Engineer: A glutamine on a helix of the target, a secreted protein, meets both chains of this antibody Fv.

Target: MFVTVVAVLCRLGASASGACVEEIVTDSNMTPEISMMQCAVGAQAPLAKWMGEHPIYHANWRLERYKCVPGHYEIKGRA

Starting Fv: VH: QVQLQESGPGLVKPSETLSLTCTVSGFSVSDNIWHWVRQAPGKGLEWLGVIAGDGSSKYNTPFTSRLTISVDTSKNQFSLKLSSVTAADTAVYYCARNDGGRFDHWGQGTLVTVSS VL: EIVLTQSPDFQSVTPKEKVTITCRASQSVYFALHWYQQKPDQSPKLLIKHASTLESGIPSRFSGSGSGTDFTLTINSLEAEDAATYYCQQAYKTPYTFGQGTKLEIK

Modelled complex:
């Protein structure tokens, strides 16, 4: 089953009016062994690494939540 | 308005199997990830295990030989069986919904006493 | 297994005071650290997610800070209803673990 890992990221110090964006962290093409269970309970470690290495999100951003999506995911509401 | 409710016998004899059911309303059991957590009287919280909608599960290390978590999608329930119980298994047992490895919805808890 | 050590185990506090509870992880959990409040005879209630993000419906007097191994829960002006036991929980990797708890009582 194809799985997509989506992060919802919000800017630190921004107003509550929504300095938040969605980003695809990985999916079954990039991480072929990923399952819904691995995403649901094991995504925190790779997500933390992904944020720390990201050219933008490594500083001044926080994780609001992440989503484990069965299938492909189309990002909406990009900022 | 997600609601989780634990049910099962409140008294279990030593060496027998503790069996609990969590009844879920407001969400589909098969579309979510579910945890069991327990708390011995006067003690802290202990994570027992998790089950996913695809039937896969993971258990905390001390429980791998005694614990089974399962799903009944027709009744929108998931359950816990803990075999070979002792007095050390006396606790309040909680079911909970997964939200990114944290627990955003909890049942009210059910006390299970292991006693002769 | 990642061990979470809370400090203090117990604190008797006066209303309106600032209260600080710490949680130390035996290895980095990055931001995957959450805080719960548990009142007597109740199930735990999520307060803070991802170290510093306040859960919806939680009073703004609660805040969280820290990353990696050292985390803090702060209650800026304690109210009587805040008498409870507080737990940190890591969700960095399974098995998930909780701190031993910090019990707050009102003087």
């Amino acid at each position: 089953m194809f799985v997509t890992v989506v992060a919802v990221l919000c800017r630190l110090g921004a107003s509550a009016s929504g300095a938040c964006v969605e980003e695809i962290v990985t999916d079954s093409n990039m991480t072929p062994e990923i399952s819904m269970m691995q995403c649901a309970v094991g995504a925190q470690a790779p997500l933390a690494k992904w944020m720390g290495e990201h050219p933008i999100y490594h500083a001044n951003w926080r994780l609001e939540r992440y989503k484990c999506v069965p299938g492909h995911y189309e990002i909406k509401g990009r900022a | 308005q997600v609601q989780l409710q634990e049910s099962g016998p409140g008294l279990v004899k030593p060496s027998e199997t503790l069996s609990l059911t969590c009844t879920v309303s407001g969400f589909s059991v098969s579309d979510n990830i579910w945890h069991w957590v327990r708390q011995a009287p006067g003690k802290g919280l202990e994570w027992l295990g998790v089950i996913a909608g695809d039937g896969s599960s993971k258990y905390n290390t001390p429980f791998t030989s005694r614990l089974t978590i399962s799903v009944d999608t027709s009744k929108n329930q998931f359950s816990l069986k803990l075999s070979s119980v002792t007095a050390a298994d006396t606790a309040v047992y909680y079911c909970a919904r997964n939200d990114g490895g944290r627990f955003d919805h909890w049942g009210q808890g059910t006390l299970v006493t292991v006693s002769s | 297994e990642i061990v979470l050590t809370q400090s203090p185990d117990f604190q008797s506090v006066t209303p309106k005071e600032k209260v600080t509870i710490t949680c130390r992880a035996s290895q980095s959990v990055y931001f995957a650290l959450h805080w719960y409040q548990q009142k007597p005879d109740q199930s735990p209630k999520l307060l803070i997610k991802h170290a510093s993000t306040l859960e919806s419906g939680i009073p703004s007097r609660f805040s969280g800070s820290g990353s990696g191994t050292d985390f803090t829960l702060t209650i800026n002006s304690l109210e009587a209803e805040d008498a409870a036991t507080y737990y940190c929980q890591q969700a960095y990797k399974t098995p998930y673990t909780f701190g031993q708890g910090t019990k707050l009582e009102i003087k």

What surrounds it?

Analyst: That is target Q44, flanked by helical M37, A40, V41, A45 and A48. The site also includes a target strand, R62 to Y66. Numbering is sequential along each chain. All structures and binding outcomes here are computed, not measured.

Engineer: How does heavy-chain A52Y/light-chain Y30W change binding?

Analyst: It severely erodes predicted binding. Heavy-chain A52 originally grazes target M37, and light-chain Y30 rests on target A48. The variant cannot be placed reliably, so crowding by either larger ring is only a guess.

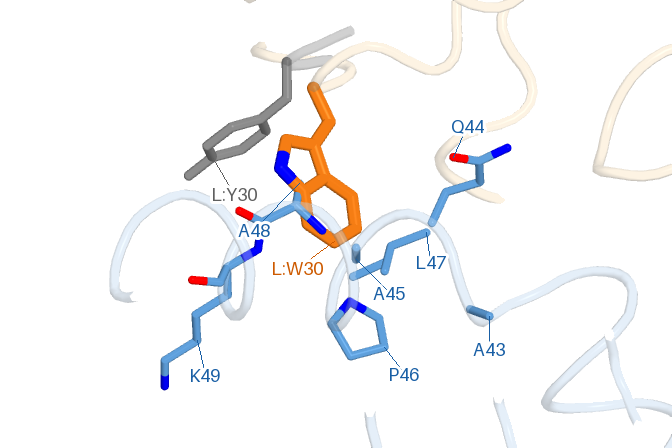
Light-chain Y30W is overlaid on the earlier pose, old side chain gray and new orange, with target residues including A45 and A48 blue. In every panel, a dashed line is a polar contact in that particular model; the text goes by what most predictions agree on, which may be fewer bonds.

Engineer: Which way does affinity move with heavy-chain G100H/light-chain K49R?

Analyst: Predicted affinity stays about level. The histidine keeps glycine's backbone hydrogen bond to target Q44, packs against target Y66 and bonds to its backbone. The arginine keeps lysine's salt bridge to target E64 but loses its packing. The start remains the working design.

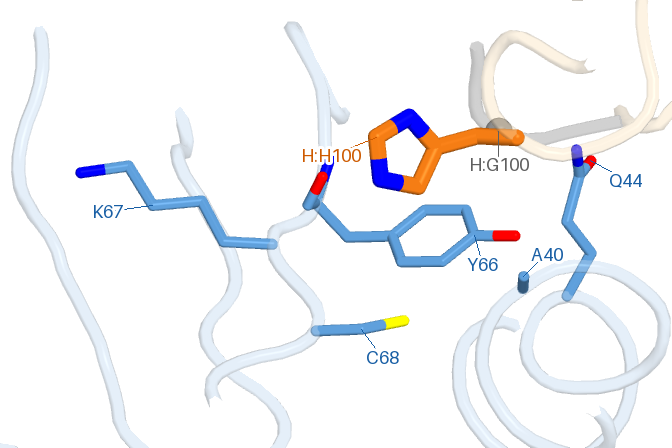
Heavy-chain G100H is shown with target Q44 and Y66.

Engineer: How does heavy-chain G100F/G101Q compare with the working design?

Analyst: It probably underperforms badly. Heavy-chain G100 originally bonds to target Q44, while its neighbor skims target A40 and Y66. No dependable pose emerges; perhaps the loop cannot accommodate both larger residues.

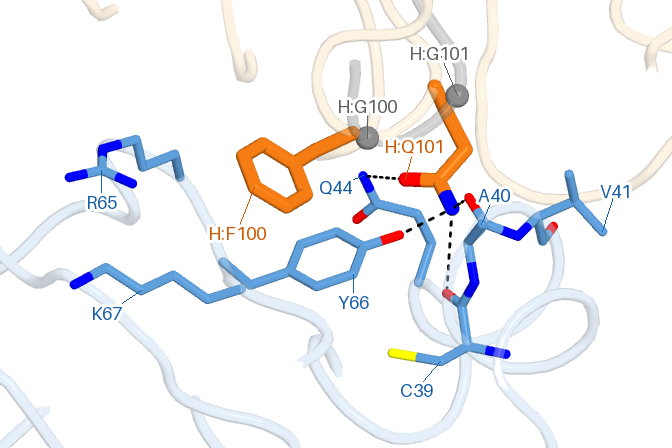
Heavy-chain G100F/G101Q is shown with target A40, Q44 and Y66.

Engineer: Does heavy-chain V50Y/R102D affect binding?

Analyst: It seems to: predicted binding weakens greatly. The valine lies against hydrophobic target M37 and V41, and the arginine brushes target E64 and R65. The variant's placement is uncertain, and either added bulk or reversed charge could be responsible.

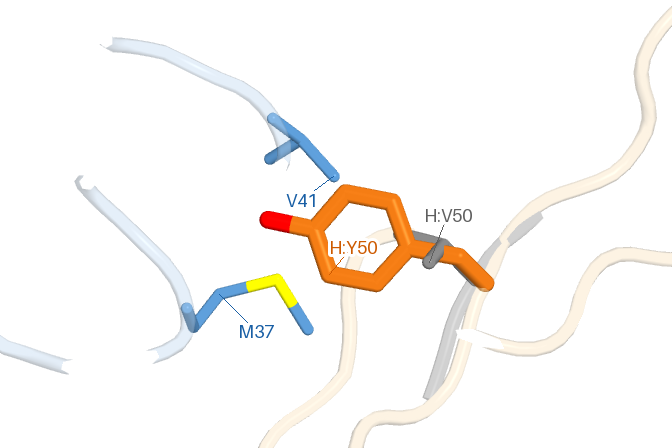
Heavy-chain V50Y is overlaid on the earlier pose beside target M37 and V41.

Engineer: Is heavy-chain G100S predicted to bind more strongly?

Analyst: Yes, it appears far stronger, and becomes the working design. Serine trades the backbone bond to target Q44 for packing on target R65 and Y66 and a hydrogen bond to the Y66 backbone. A small polar side chain may suit this strand. Heavy-chain I33 also reaches target M36, though light-chain F31 leaves target A48 and M51, and light-chain Y96 loses its bond to target V41.

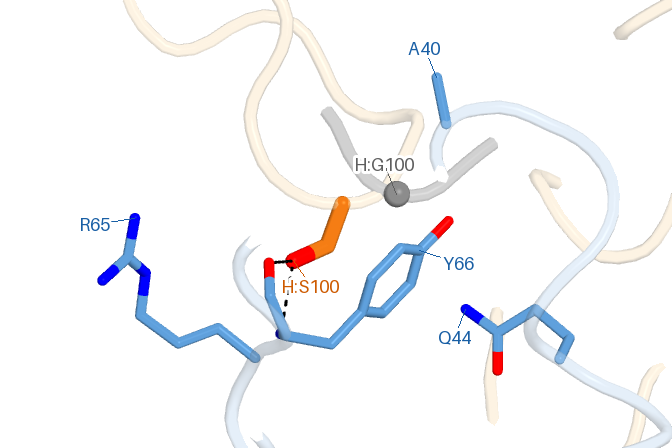
Heavy-chain G100S is shown with target Q44, R65 and Y66.

Engineer: Stronger or weaker with heavy-chain D99G?

Analyst: Weaker, as modelled. Glycine removes aspartate's salt bridge to target R65, and heavy-chain R102 loses its bond to the target E64 backbone. New hydrogen bonds to target A40 and Q44 apparently cannot compensate.

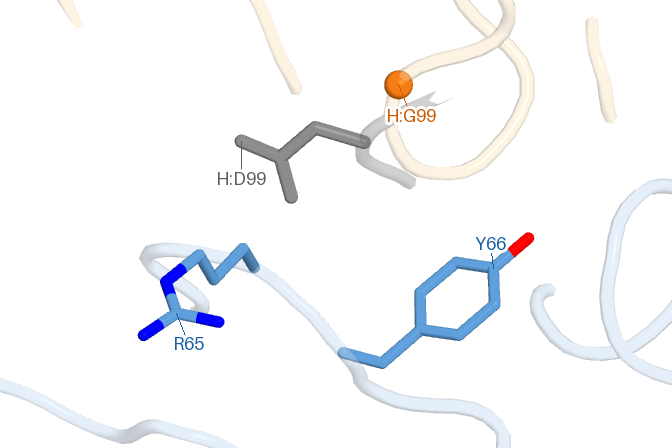
Heavy-chain D99G is shown with target R65 and Y66.

Engineer: What does heavy-chain S100E/light-chain T53D do to binding?

Analyst: It sharply erodes computed binding. Glutamate keeps serine's contacts and adds a salt bridge to target R65. Aspartate replaces threonine's hydrogen bond to target R62 with a salt bridge, but sits near target E64. That repulsion may contribute, though neither mutation is isolated.

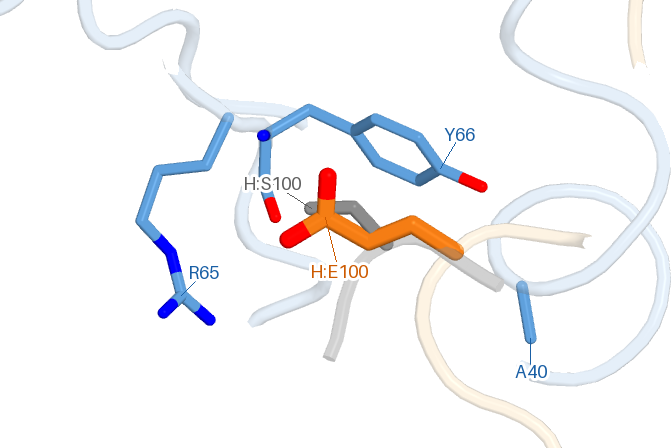
Heavy-chain S100E is shown with target R65 and Y66.

Engineer: Where does affinity go with heavy-chain V50Q/light-chain Y92D?

Analyst: Steeply downward, in the prediction. Valine covers target M37, and tyrosine covers target Q44 and A45. Polar replacements may sacrifice that packing, but there is no trustworthy pose to confirm it.

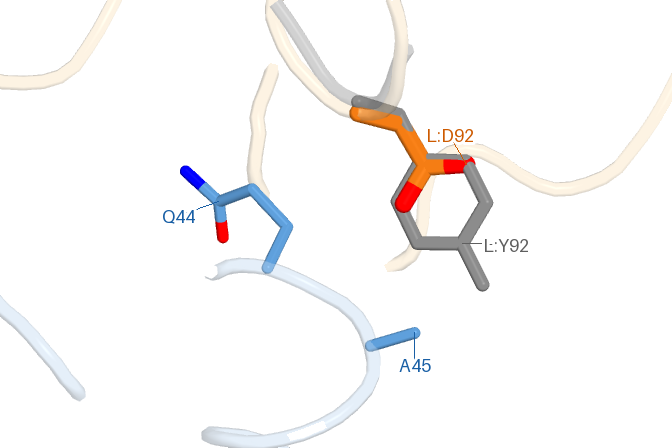
Light-chain Y92D is overlaid on the earlier pose beside target Q44 and A45.

Engineer: How does light-chain A32F/A91G measure up?

Analyst: It probably outperforms the working design, and both mutations carry forward. Phenylalanine packs against target Q44 as alanine did, while glycine turns a glancing contact with Q44 into a backbone hydrogen bond. Light-chain Y96 also bonds to that glutamine, and light-chain F31 meets target L63. Removing a methyl may make room for the ring.

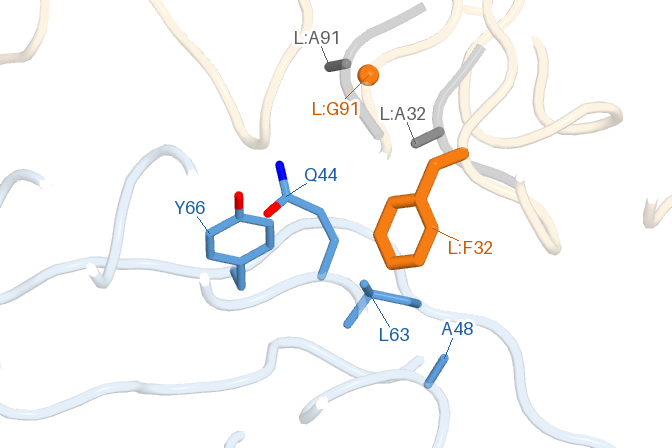
Light-chain A32F/A91G is shown with target Q44 and L63.

Engineer: Does heavy-chain D99A/light-chain T53S make a difference?

Analyst: Apparently: modelled binding weakens greatly. Serine preserves threonine's hydrogen bond to target R62, but alanine forfeits the salt bridge to target R65, and heavy-chain R102 again loses its bond to target E64. The resemblance to heavy-chain D99G suggests the missing aspartate contributes.

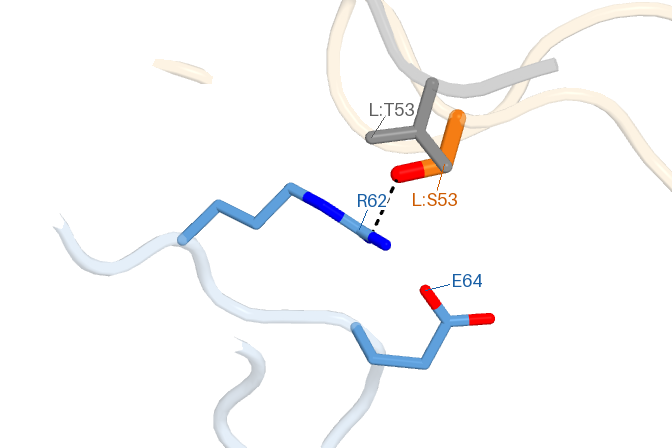
Light-chain T53S is shown with target R62 and E64.

Engineer: Is heavy-chain I33V/light-chain Y30P expected to bind more strongly?

Analyst: No, it appears comparable and is not kept. Valine covers target A40 as isoleucine does. Proline gives up tyrosine's contact with target A48, which may be dispensable.

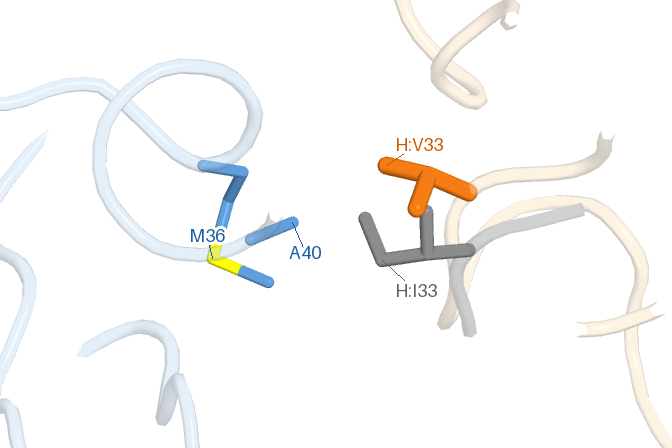
Heavy-chain I33V is shown with target M36 and A40.

Engineer: Stronger or weaker for heavy-chain S100G/light-chain Y92W?

Analyst: Neither; predicted binding is about equal, so the working design stands. Glycine loses serine's bond to target Y66, while tryptophan retains tyrosine's packing on target Q44 and A45. Heavy-chain D31 reaches target P70, and heavy-chain R102 loses its bond to target E64. Given serine's earlier benefit, something may compensate, but the contacts do not settle what.

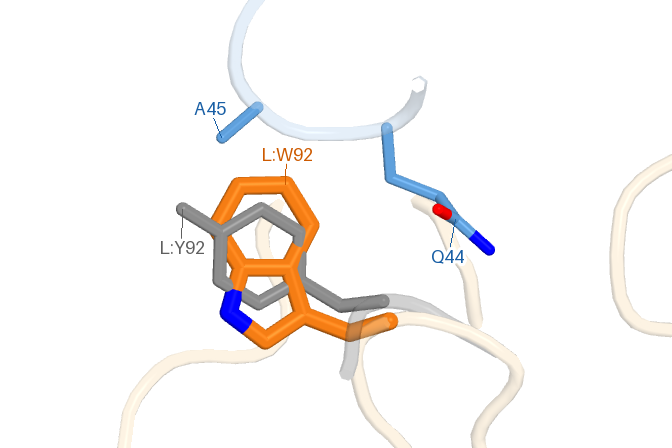
Light-chain Y92W is shown with target Q44 and A45.

Engineer: Briefly, how does light-chain F32L change binding?

Analyst: It erodes predicted binding heavily. Leucine still touches target Q44, but light-chain Y92 stops packing there, while light-chain F31 gains target A48. A flat ring may fit beside the glutamine's amide better than a branched chain.

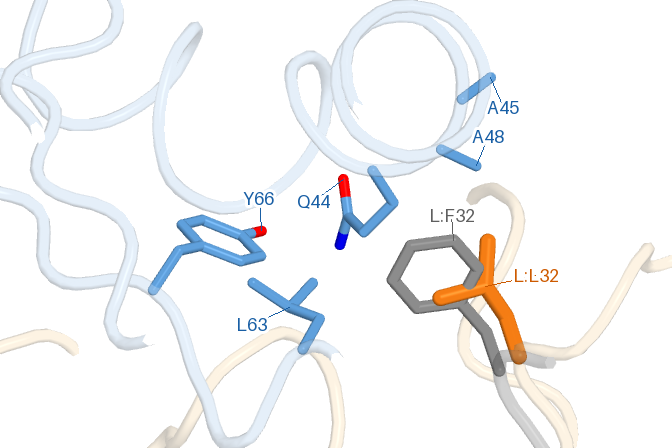
Light-chain F32L is shown with target Q44, A48 and L63.

Engineer: In which direction does light-chain F32A/Y96W move affinity?

Analyst: Downward, by prediction. Alanine still meets target Q44, and tryptophan still meets target V41. However, the hydrogen bonds from light-chain Y96 and G91 to target Q44 vanish, as does light-chain F31's contact with target L63. Those losses plausibly explain the decline.

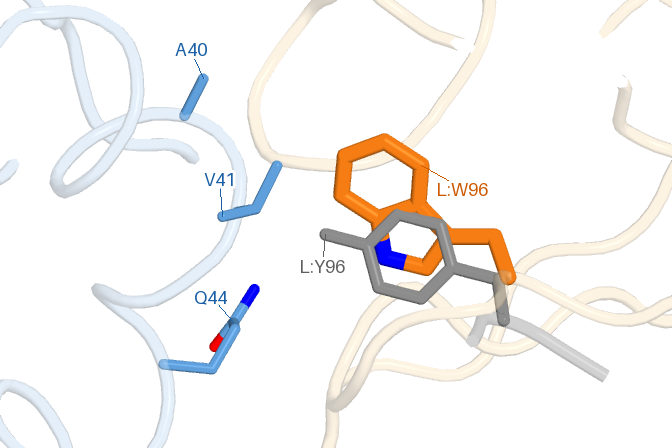
Light-chain Y96W is shown with target V41 and Q44.

Engineer: How does heavy-chain S100F/light-chain Y30F fare against the working design?

Analyst: It probably falls far short. The heavy-chain ring reaches target A43, Q44, L47, L63 and Y66, but lacks serine's hydrogen bond. Light-chain residue 30 leaves target A48, and light-chain T53 loses its bond to target R62. Wider packing seemingly cannot offset these losses.

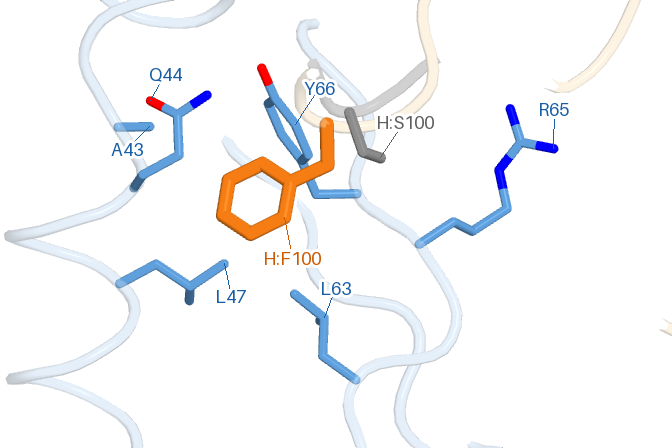
Heavy-chain S100F is shown with target Q44, L47, L63 and Y66.

Engineer: Does heavy-chain A52L/light-chain Y92Q alter binding?

Analyst: It seems to: predicted binding improves, making this the working design. Leucine packs against target M36 and M37, which alanine hardly reaches, while glutamine loosens tyrosine's contact with target Q44 and A45. Heavy-chain K58 gains target M37, and light-chain Y30 and F31 gain target A45 and A48 respectively, though light-chain T53's bond to target R62 goes. Covering the methionines may help, but the credit belongs to the pair.

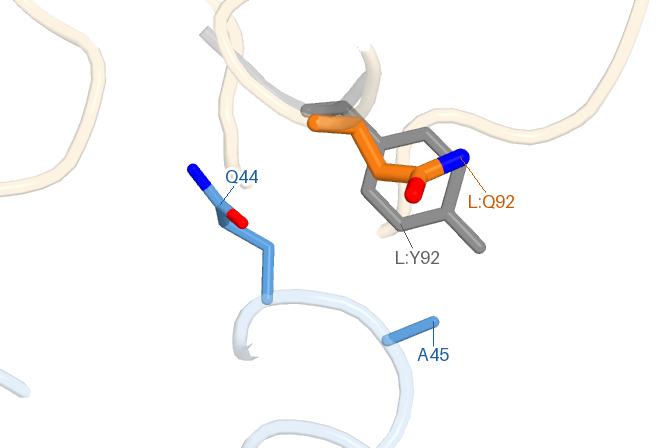
Light-chain Y92Q is shown with target Q44 and A45.

Engineer: Is light-chain H50Y predicted to bind more tightly?

Analyst: No, it looks comparable, so histidine stays. Tyrosine keeps the packing on target L63 and adds target R65, but drops the bond to the L63 backbone. Heavy-chain D99 and R102 each lose a strand contact too, so gains and losses may cancel.

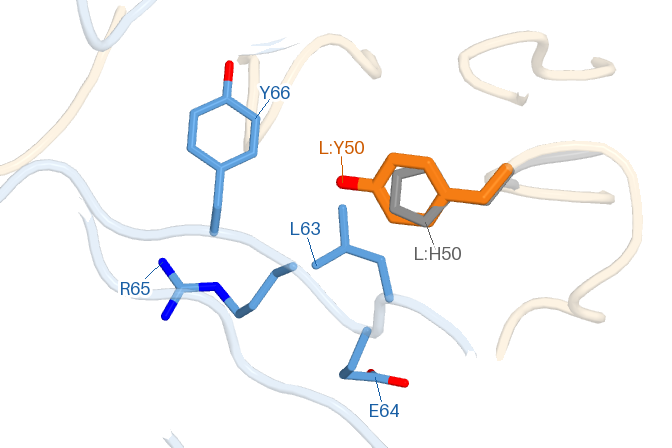
Light-chain H50Y is shown with target L63 and R65.

Engineer: Is binding stronger or weaker with heavy-chain S100Q?

Analyst: Weaker, as computed. Glutamine retains serine's packing on target R65 and Y66 without bonding to the Y66 backbone, and light-chain Y96 loses its bond to target Q44. The longer side chain may disturb the local geometry.

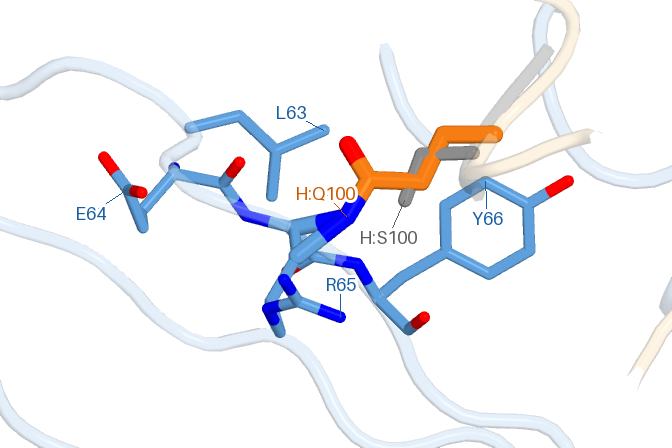
Heavy-chain S100Q is shown with target R65 and Y66.

Engineer: Which design ranks highest overall?

Analyst: The one carrying heavy-chain A52L/G100S and light-chain A32F/A91G/Y92Q. It is predicted to bind far better than the start, with a confidently modelled interface.

Its sequence: VH: QVQLQESGPGLVKPSETLSLTCTVSGFSVSDNIWHWVRQAPGKGLEWLGVILGDGSSKYNTPFTSRLTISVDTSKNQFSLKLSSVTAADTAVYYCARNDSGRFDHWGQGTLVTVSS VL: EIVLTQSPDFQSVTPKEKVTITCRASQSVYFFLHWYQQKPDQSPKLLIKHASTLESGIPSRFSGSGSGTDFTLTINSLEAEDAATYYCQQGQKTPYTFGQGTKLEIK

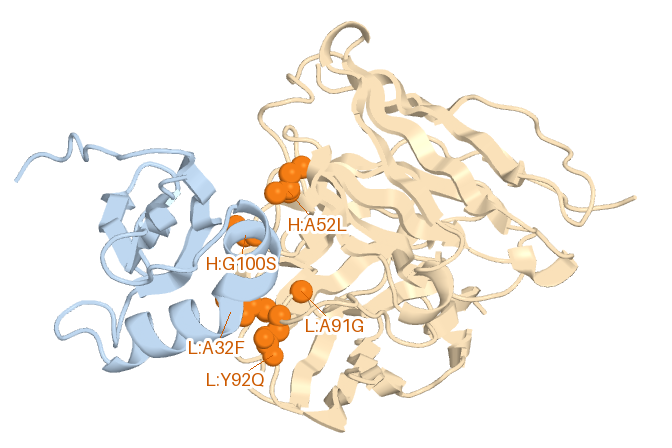
The whole complex shows the target pale blue, the binder pale orange, and side chains differing from the start as orange spheres.

Engineer: What does this target want from a binder?

Analyst: The predictions favor surrounding target Q44 with an aromatic ring at light-chain 32 and hydrogen bonds from light-chain Y96 and the G91 backbone. Along the strand, they favor an acidic heavy-chain D99 opposite target R65 and a small, polar heavy-chain S100 at target Y66, with light-chain K49 or a similar positive residue beside target E64. Over the target methionines, they favor aliphatic heavy-chain V50 and L52, the latter seen only alongside light-chain Q92.

They disfavor removing the heavy-chain 99 acid, leucine at light-chain 32 and glutamine at heavy-chain 100. Paired mutations also caution, less conclusively, against tyrosine at heavy-chain 50 or 52, phenylalanine or glutamate at heavy-chain 100, and an acid near target E64.